The starting design was a nanobody (VHH) that could not be placed with confidence anywhere on its target, the BAG domain of BAG family molecular chaperone regulator 1 from Arabidopsis thaliana.

Target sequence: AISDISLEVDRLGGRVSAFEMVTKKGGKIAEKDLVTVIELLMNELIKLDAIVAEGDVKLQRKMQVKRVQNYVETLDALK

Starting nanobody: EVQLVESGGGLVQPGGSLTLSCAASGSKFDLYIMAWYRQAPGKKRELVAGISRSGNIIYMDSVKGRFTISRDNAKNSVYLQMNSLRAEDTAVYYCAAFKRPKRGLERYWGQGTLVTVSS

Predicted complex (target, then binder):
């Protein structure tokens, strides 16, 4: 469960990095593309919130929540 | 401030169907995800289905193929069509709405609507 979420967050993180690169070069990113990735990241947060976890799984969940929050903040800063 | 009002719960036989509705009032432009959760007696509240403002959908595995979530953004309402109901689906169903996270996951809850699946 968490490993599938981690893989999806990795994929979404790659899209965030690509958007950052476009912006650094002075390019523009369509608002709907940013919104799409934000919504996909929020879907992963909803999945993480639903995991009943103890021990190592709880720590892994907390780490993934932090990763997703950081990506959403990055996307918000881009527009 | 967002307020969520659920309706549509009730008693239904196994194999039956119900449609749950939830309407949001108050400040509405911040609601990126609307979702249904449920809580059976003695269990933790669990996600059933979620839908984003643009229509991206997630379901828990046990309800896939039986439940359909949909959303009417003009009415700020979310719906859960529940088909092929089983005794295990008996729970209080809660509507939830999620704002874009700034400092954590910010969500609003309805008061819940009871669904009982019993012969």
């Amino acid at each position: 469960a968490i490993s599938d979420i981690s893989l999806e967050v990795d994929r979404l993180g790659g899209r965030v990095s690509a958007f950052e690169m476009v912006t650094k070069k002075g390019g523009k990113i369509a608002e709907k593309d940013l919104v799409t990735v934000i919504e996909l990241l929020m879907n992963e947060l909803i999945k993480l919130d639903a995991i009943v976890a103890e021990g190592d799984v709880k720590l892994q969940r907390k780490m993934q929540v932090k990763r997703v929050q950081n990506y959403v903040e990055t996307l918000d800063a881009l527009k | 401030e967002v307020q969520l009002v659920e309706s549509g719960g009730g008693l239904v036989q196994p194999g039956g169907s119900l449609t749950l509705s939830c309407a949001a009032s108050g400040s509405k432009f911040d609601l990126y995800i609307m979702a249904w959760y449920r809580q059976a007696p003695g269990k933790k509240r669990e996600l059933v289905a979620g839908i984003s403002r643009s229509g991206n959908i997630i379901y828990m595995d046990s309800v896939k193929g039986r439940f359909t979530i949909s959303r009417d953004n003009a009415k700020n309402s979310v719906y859960l069509q529940m088909n092929s109901l089983r005794a295990e689906d008996t729970a209080v169903y809660y509507c939830a709405a999620f704002k874009r996270p700034k400092r954590g996951l910010e969500r609003y809850w309805g008061q819940g609507t009871l669904v009982t699946v019993s012969s």

Nothing here was measured: the structures and binding effects are a prediction model's guesses, presumably sensible ones. Each mutant was made from, and compared with, the parent sequence, meaning the best design up to that point. Residues are numbered sequentially along each chain, not by an antibody scheme, and all edits were in the binder.

## Mutant 1: Y32V, K99V, P101Y and L105R

Y32V in CDR1 was combined with K99V, P101Y and L105R in CDR3, all at positions without assignable contacts. Predicted binding was weaker. The mutant's placement was also uncertain, so contacts offered no explanation.

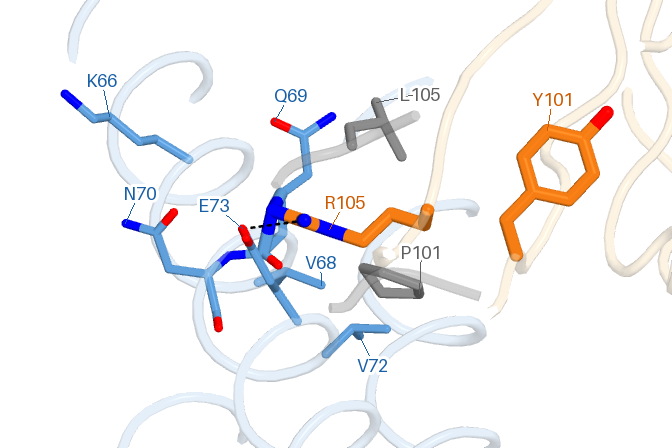
L105R and P101Y near target K66, Q69, V72 and E73, with the parent overlaid on the new pose (old side chains gray, new ones orange, target residues blue). Only one of the repeated predictions is pictured each time, with dashes for its possible hydrogen bonds; a bond that most other predictions lack is treated as absent in the text.

## Mutant 2: S54N, I58H, F98R and K99Y

S54N and I58H altered CDR2, while F98R and K99Y reversed an aromatic and basic pair in CDR3. None of the old residues had a reliable partner. The set was predicted to be damaging, and the binding mode remained unresolved.

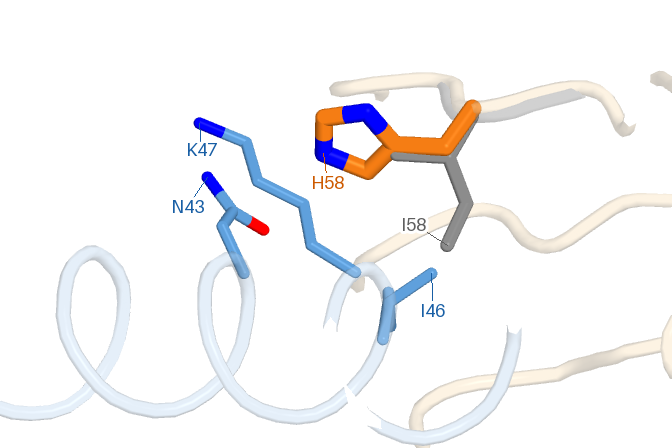
I58H near target N43, I46 and K47, with the parent overlaid on the new pose.

## Mutant 3: P101W

P101W replaced a CDR3 proline, whose contacts were unknown, with a large aromatic residue. Predicted binding was essentially unchanged. The added hydrophobic surface did not settle the nanobody on a site.

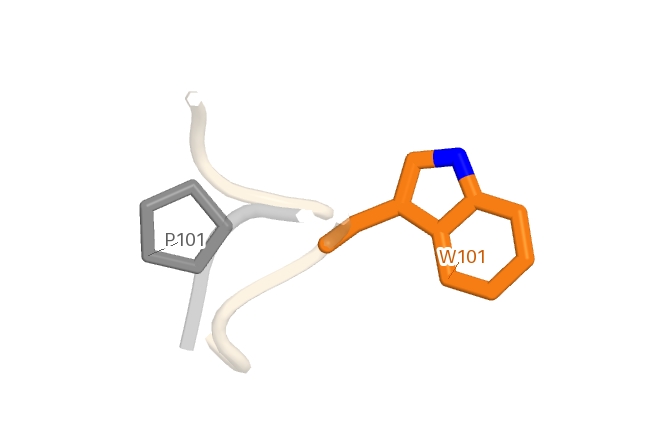
P101W, with the parent overlaid on the new pose and no target residue near enough to draw.

## Mutant 4: Y32N, I33W, S52Y and F98S

All three loops changed, through Y32N and I33W in CDR1, S52Y in CDR2 and F98S in CDR3, again at residues without established partners. The combination was predicted to be tolerated, with no gain, and was not kept.

An interface could nevertheless be described. Binder W33 lay against target M42 and I46, while binder Y52 touched target M42 and hydrogen-bonded to N43 and the E39 backbone. Binder N32 and S98 only grazed target M42. A more definite pose thus did not guarantee stronger predicted binding.

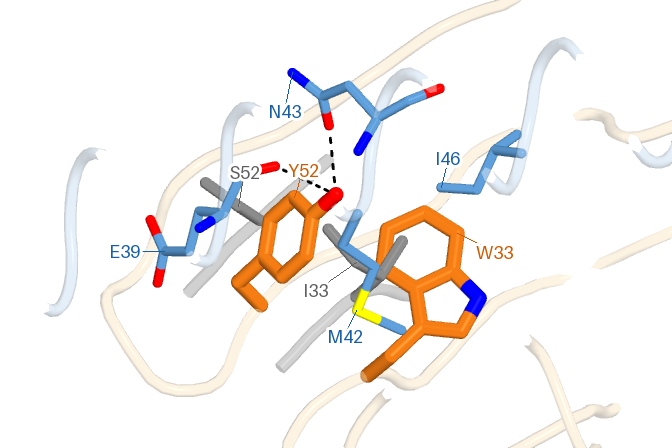
S52Y and I33W with target E39, M42, N43 and I46.

## Mutant 5: I58L

I58L moved the side-chain branch of a CDR2 residue that had no defined contacts. It made little difference to predicted binding, and the complex stayed too uncertain to interpret.

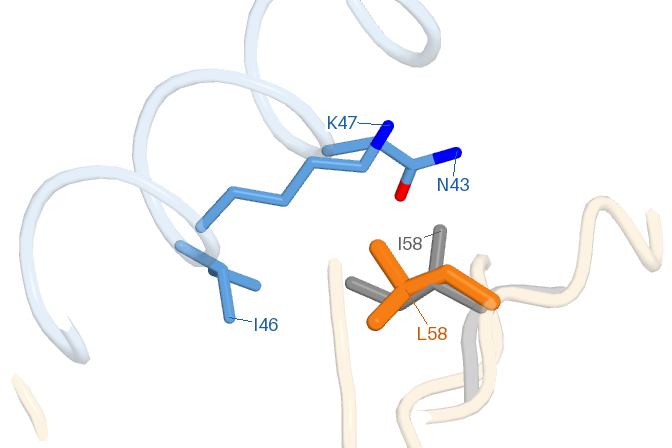
I58L with target N43, I46 and K47.

## Mutant 6: Y32H, S54L, I58L and P101I

Y32H accompanied three aliphatic replacements, S54L, I58L and P101I, at positions still lacking known partners. This mutant was predicted to bind more weakly. It had no dependable pose, and the loss could not be traced to one edit.

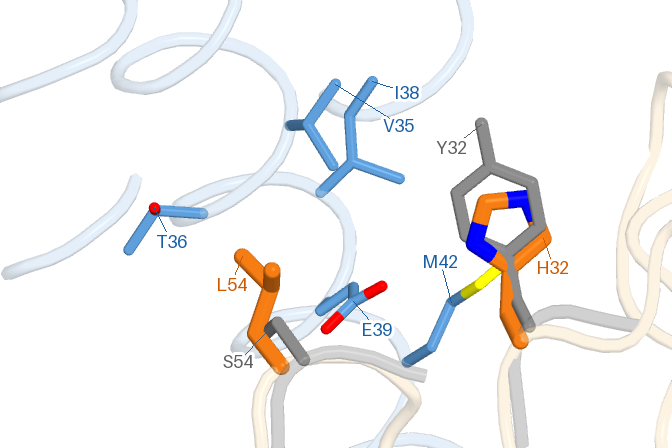
S54L and Y32H with target V35, T36, I38, E39 and M42.

## Mutant 7: R103T

R103T exchanged a long, charged CDR3 side chain of undetermined contacts for a short, neutral one. Predicted binding was slightly stronger, and this mutant became the parent sequence.

The nanobody now had a discernible position, with CDR2 against the helical target residues E39 and N43. Binder T103 merely brushed target Q69, so the benefit may have come from removing arginine's bulk or charge.

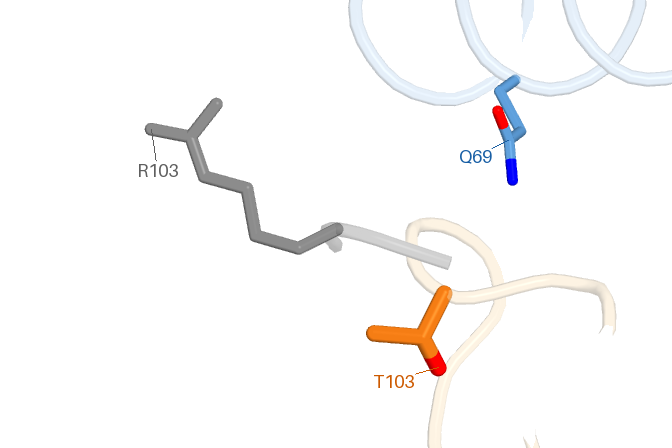
R103T with target Q69.

## Mutant 8: I58L

I58L was repeated in the new parent sequence, where I58 rested against target N43. This time it was predicted to be damaging, and the pose became uncertain. Isoleucine's shape may have suited the emerging interface, although the earlier neutral result suggested that any preference depended on context.

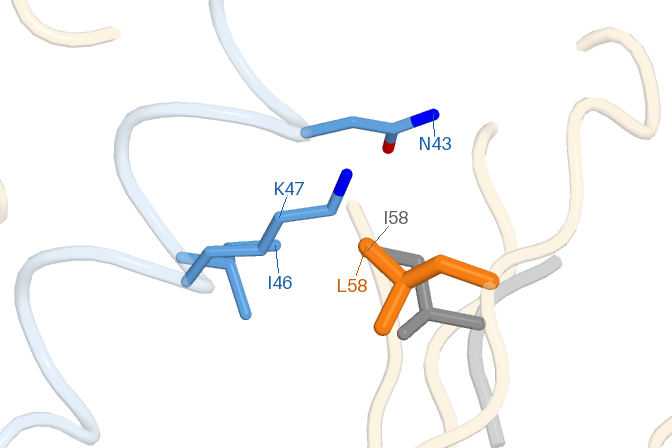
I58L in the R103T background, with target N43, I46 and K47.

## Mutant 9: S54L, N56H, I58L and G104T

S54L and N56H replaced two residues that hydrogen-bonded to target E39. I58L altered the contact with target N43, and G104T replaced a glycine that skimmed target Q69. Predicted binding stayed about level, and the parent sequence was retained.

Binder L54 lay against target V35 and E39, H56 against E39, and L58 against N43, while T104 remained at the fringe of Q69. Elsewhere, binder R53 gained a backbone hydrogen bond to target E39, and R100 reached target I38. These gains may have offset the lost hydrogen bonds.

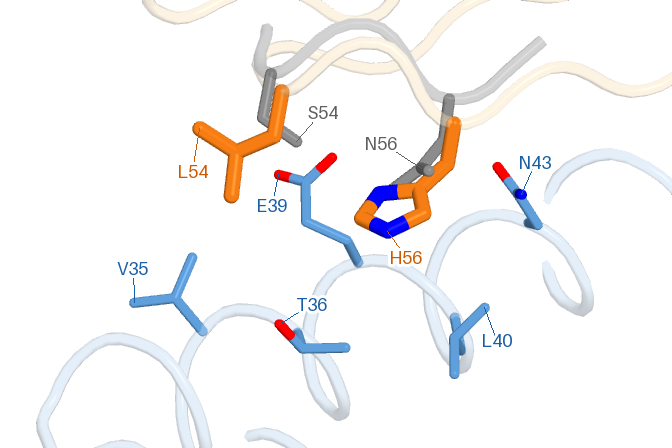
N56H and S54L with target V35, T36, E39, L40 and N43.

## Mutant 10: S54R

S54R put arginine in place of a serine that hydrogen-bonded to target E39 through both backbone and side chain. Predicted binding weakened, and the nanobody could no longer be placed reliably. Although its charge complemented glutamate, arginine probably could not reproduce serine's close hydrogen-bonding geometry.

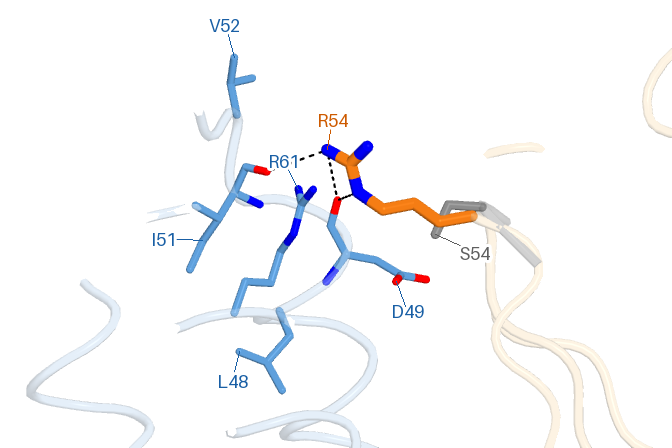
S54R near target L48, D49, I51, V52 and R61, with the parent overlaid on the new pose.

## Mutant 11: G104I

G104I added a branched hydrophobic side chain where glycine had only marginal contact with target Q69. The edit was predicted to be damaging and left no well-defined interface. Isoleucine may have crowded or stiffened CDR3, although the smaller threonine had been accommodated among the edits of mutant 9.

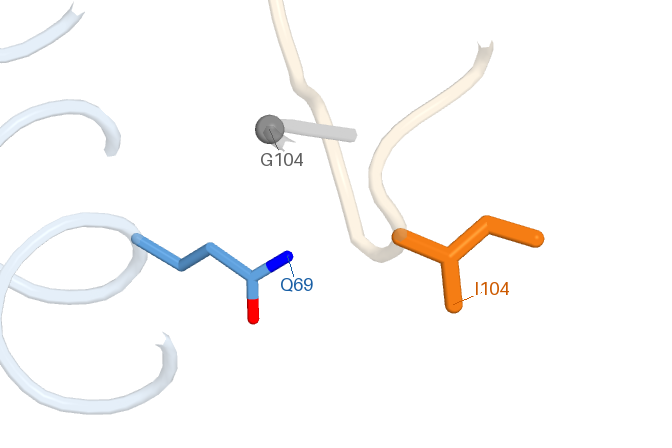
G104I near target Q69, with the parent overlaid on the new pose.

## Mutant 12: S54L, N56Y, I57P and G104T

S54L and N56Y replaced two hydrogen-bond partners of target E39. I57P changed a residue with no persistent contact, and G104T changed the glycine beside target Q69. Predicted binding was far stronger, and all four edits entered the parent sequence.

Binder Y56 spread across target T36, E39 and L40, with a hydrogen bond to T36 and a backbone hydrogen bond to N43. Binder L54 leaned on target E39 and kept its backbone bond, while R53 gained one to the same glutamate. Binder P57 only grazed target N43, and T104 had no lasting partner.

Mutant 9 had shared S54L and G104T, so the difference lay in Y56, P57 or the retained I58. Tyrosine's broad ring plausibly covered the helix well, and proline may have steadied the backbone, but neither was tested alone.

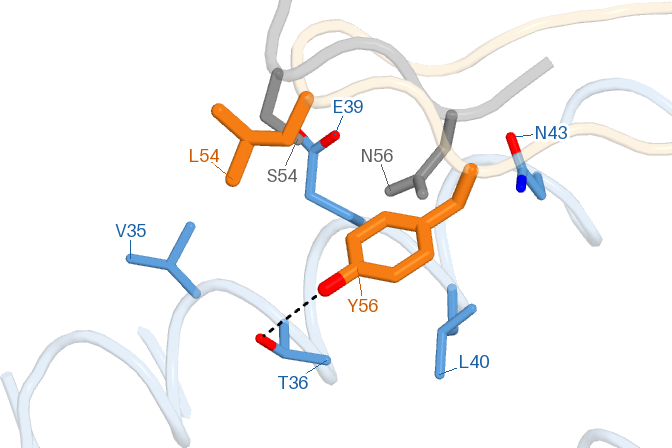
N56Y and S54L with target V35, T36, E39, L40 and N43.

## Mutant 13: R53F

R53F removed a CDR2 arginine that held target E39 by a salt bridge and a backbone hydrogen bond. The edit was predicted to be severely damaging.

The backbone bond survived, but the salt bridge vanished, binder Y56 lost target T36, and binder K44 lost target V52. New contacts from binder Y32, Y37 and L54 to target M42, D49 and V35, respectively, did not compensate. The charge pair probably helped anchor the whole interface.

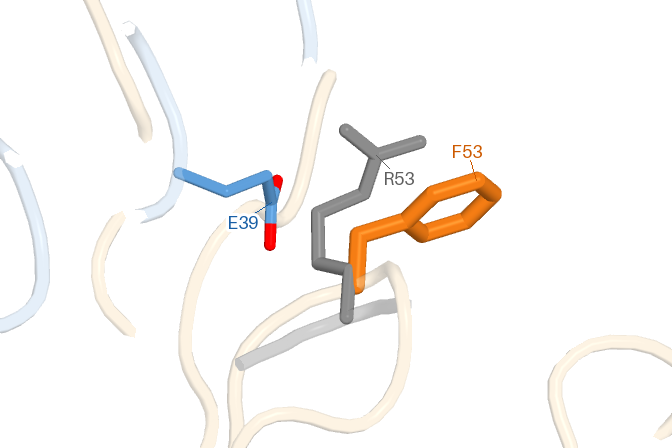
R53F with target E39.

## Mutant 14: Y32L

Y32L replaced a CDR1 tyrosine that made no consistent target contact. It was predicted to be slightly advantageous and was carried forward.

L32 had no regular partner either, but binder T103 now nestled against target Q69, and L105 against target M42, suggesting an indirect adjustment of CDR3. The hydrogen bond from binder Y56 to target T36 disappeared and was apparently dispensable.

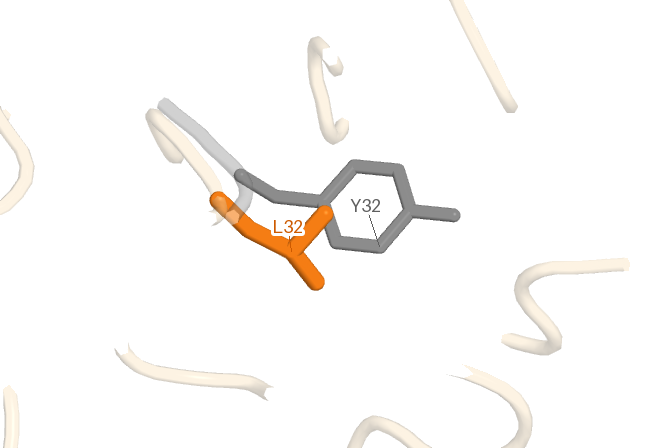
Y32L, with no target residue near enough to draw.

## Mutant 15: R53F

R53F was repeated with L32 present. Here R53 lay against target E39 and still formed its salt bridge and backbone bond. Predicted binding was far weaker, and no trustworthy pose remained, reinforcing the inference that this arginine was an anchor.

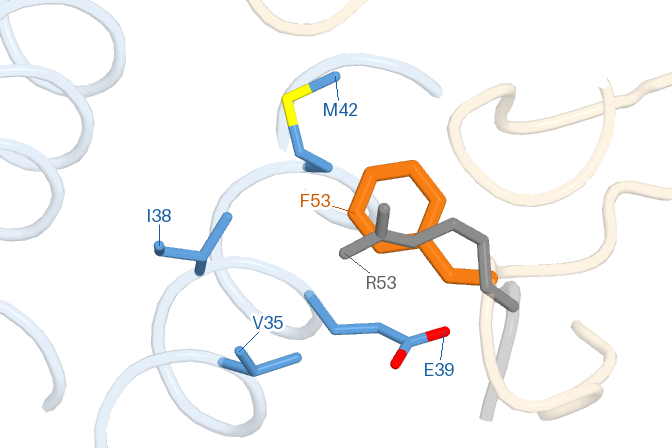
R53F in the Y32L background, with target V35, I38, E39 and M42.

## The resulting design and the target's preferences

The best design was mutant 14, carrying Y32L, S54L, N56Y, I57P, R103T and G104T. Its predicted binding was far stronger than that of the starting design, and its interface was modelled with moderate confidence.

Final nanobody: EVQLVESGGGLVQPGGSLTLSCAASGSKFDLLIMAWYRQAPGKKRELVAGISRLGYPIYMDSVKGRFTISRDNAKNSVYLQMNSLRAEDTAVYYCAAFKRPKTTLERYWGQGTLVTVSS

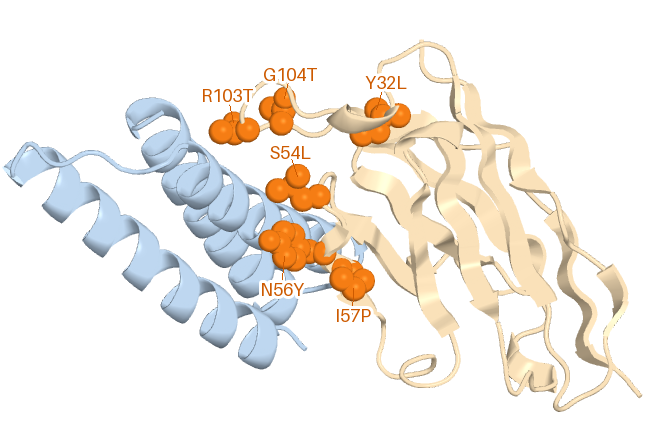
The final complex, with the target pale blue, the binder pale orange and side chains that differ from the start as orange spheres.

The predictions favored a CDR2 built around target E39. Binder S52 supplied a hydrogen bond, R53 a positive charge, and R53 and L54 backbone hydrogen bonds. Beside them, the aromatic Y56, introduced together with P57, covered target T36, E39 and L40.

Further along the helix, the modelled interface called for hydrophobic side chains: binder I33, L47, I58 and F98 surrounded target I46, and L105 met target M42 and L45. Basic binder residues R100 and R107 paired with target D76 and D49, while the small T103 fitted against target Q69, V72 and E73. Most of these roles were inferred from the structure rather than isolated by edits.

Above all, the predictions argued against trading the charge of binder R53 for phenylalanine. They also disfavored arginine at binder position 54, isoleucine at 104 and, depending on context, leucine at 58.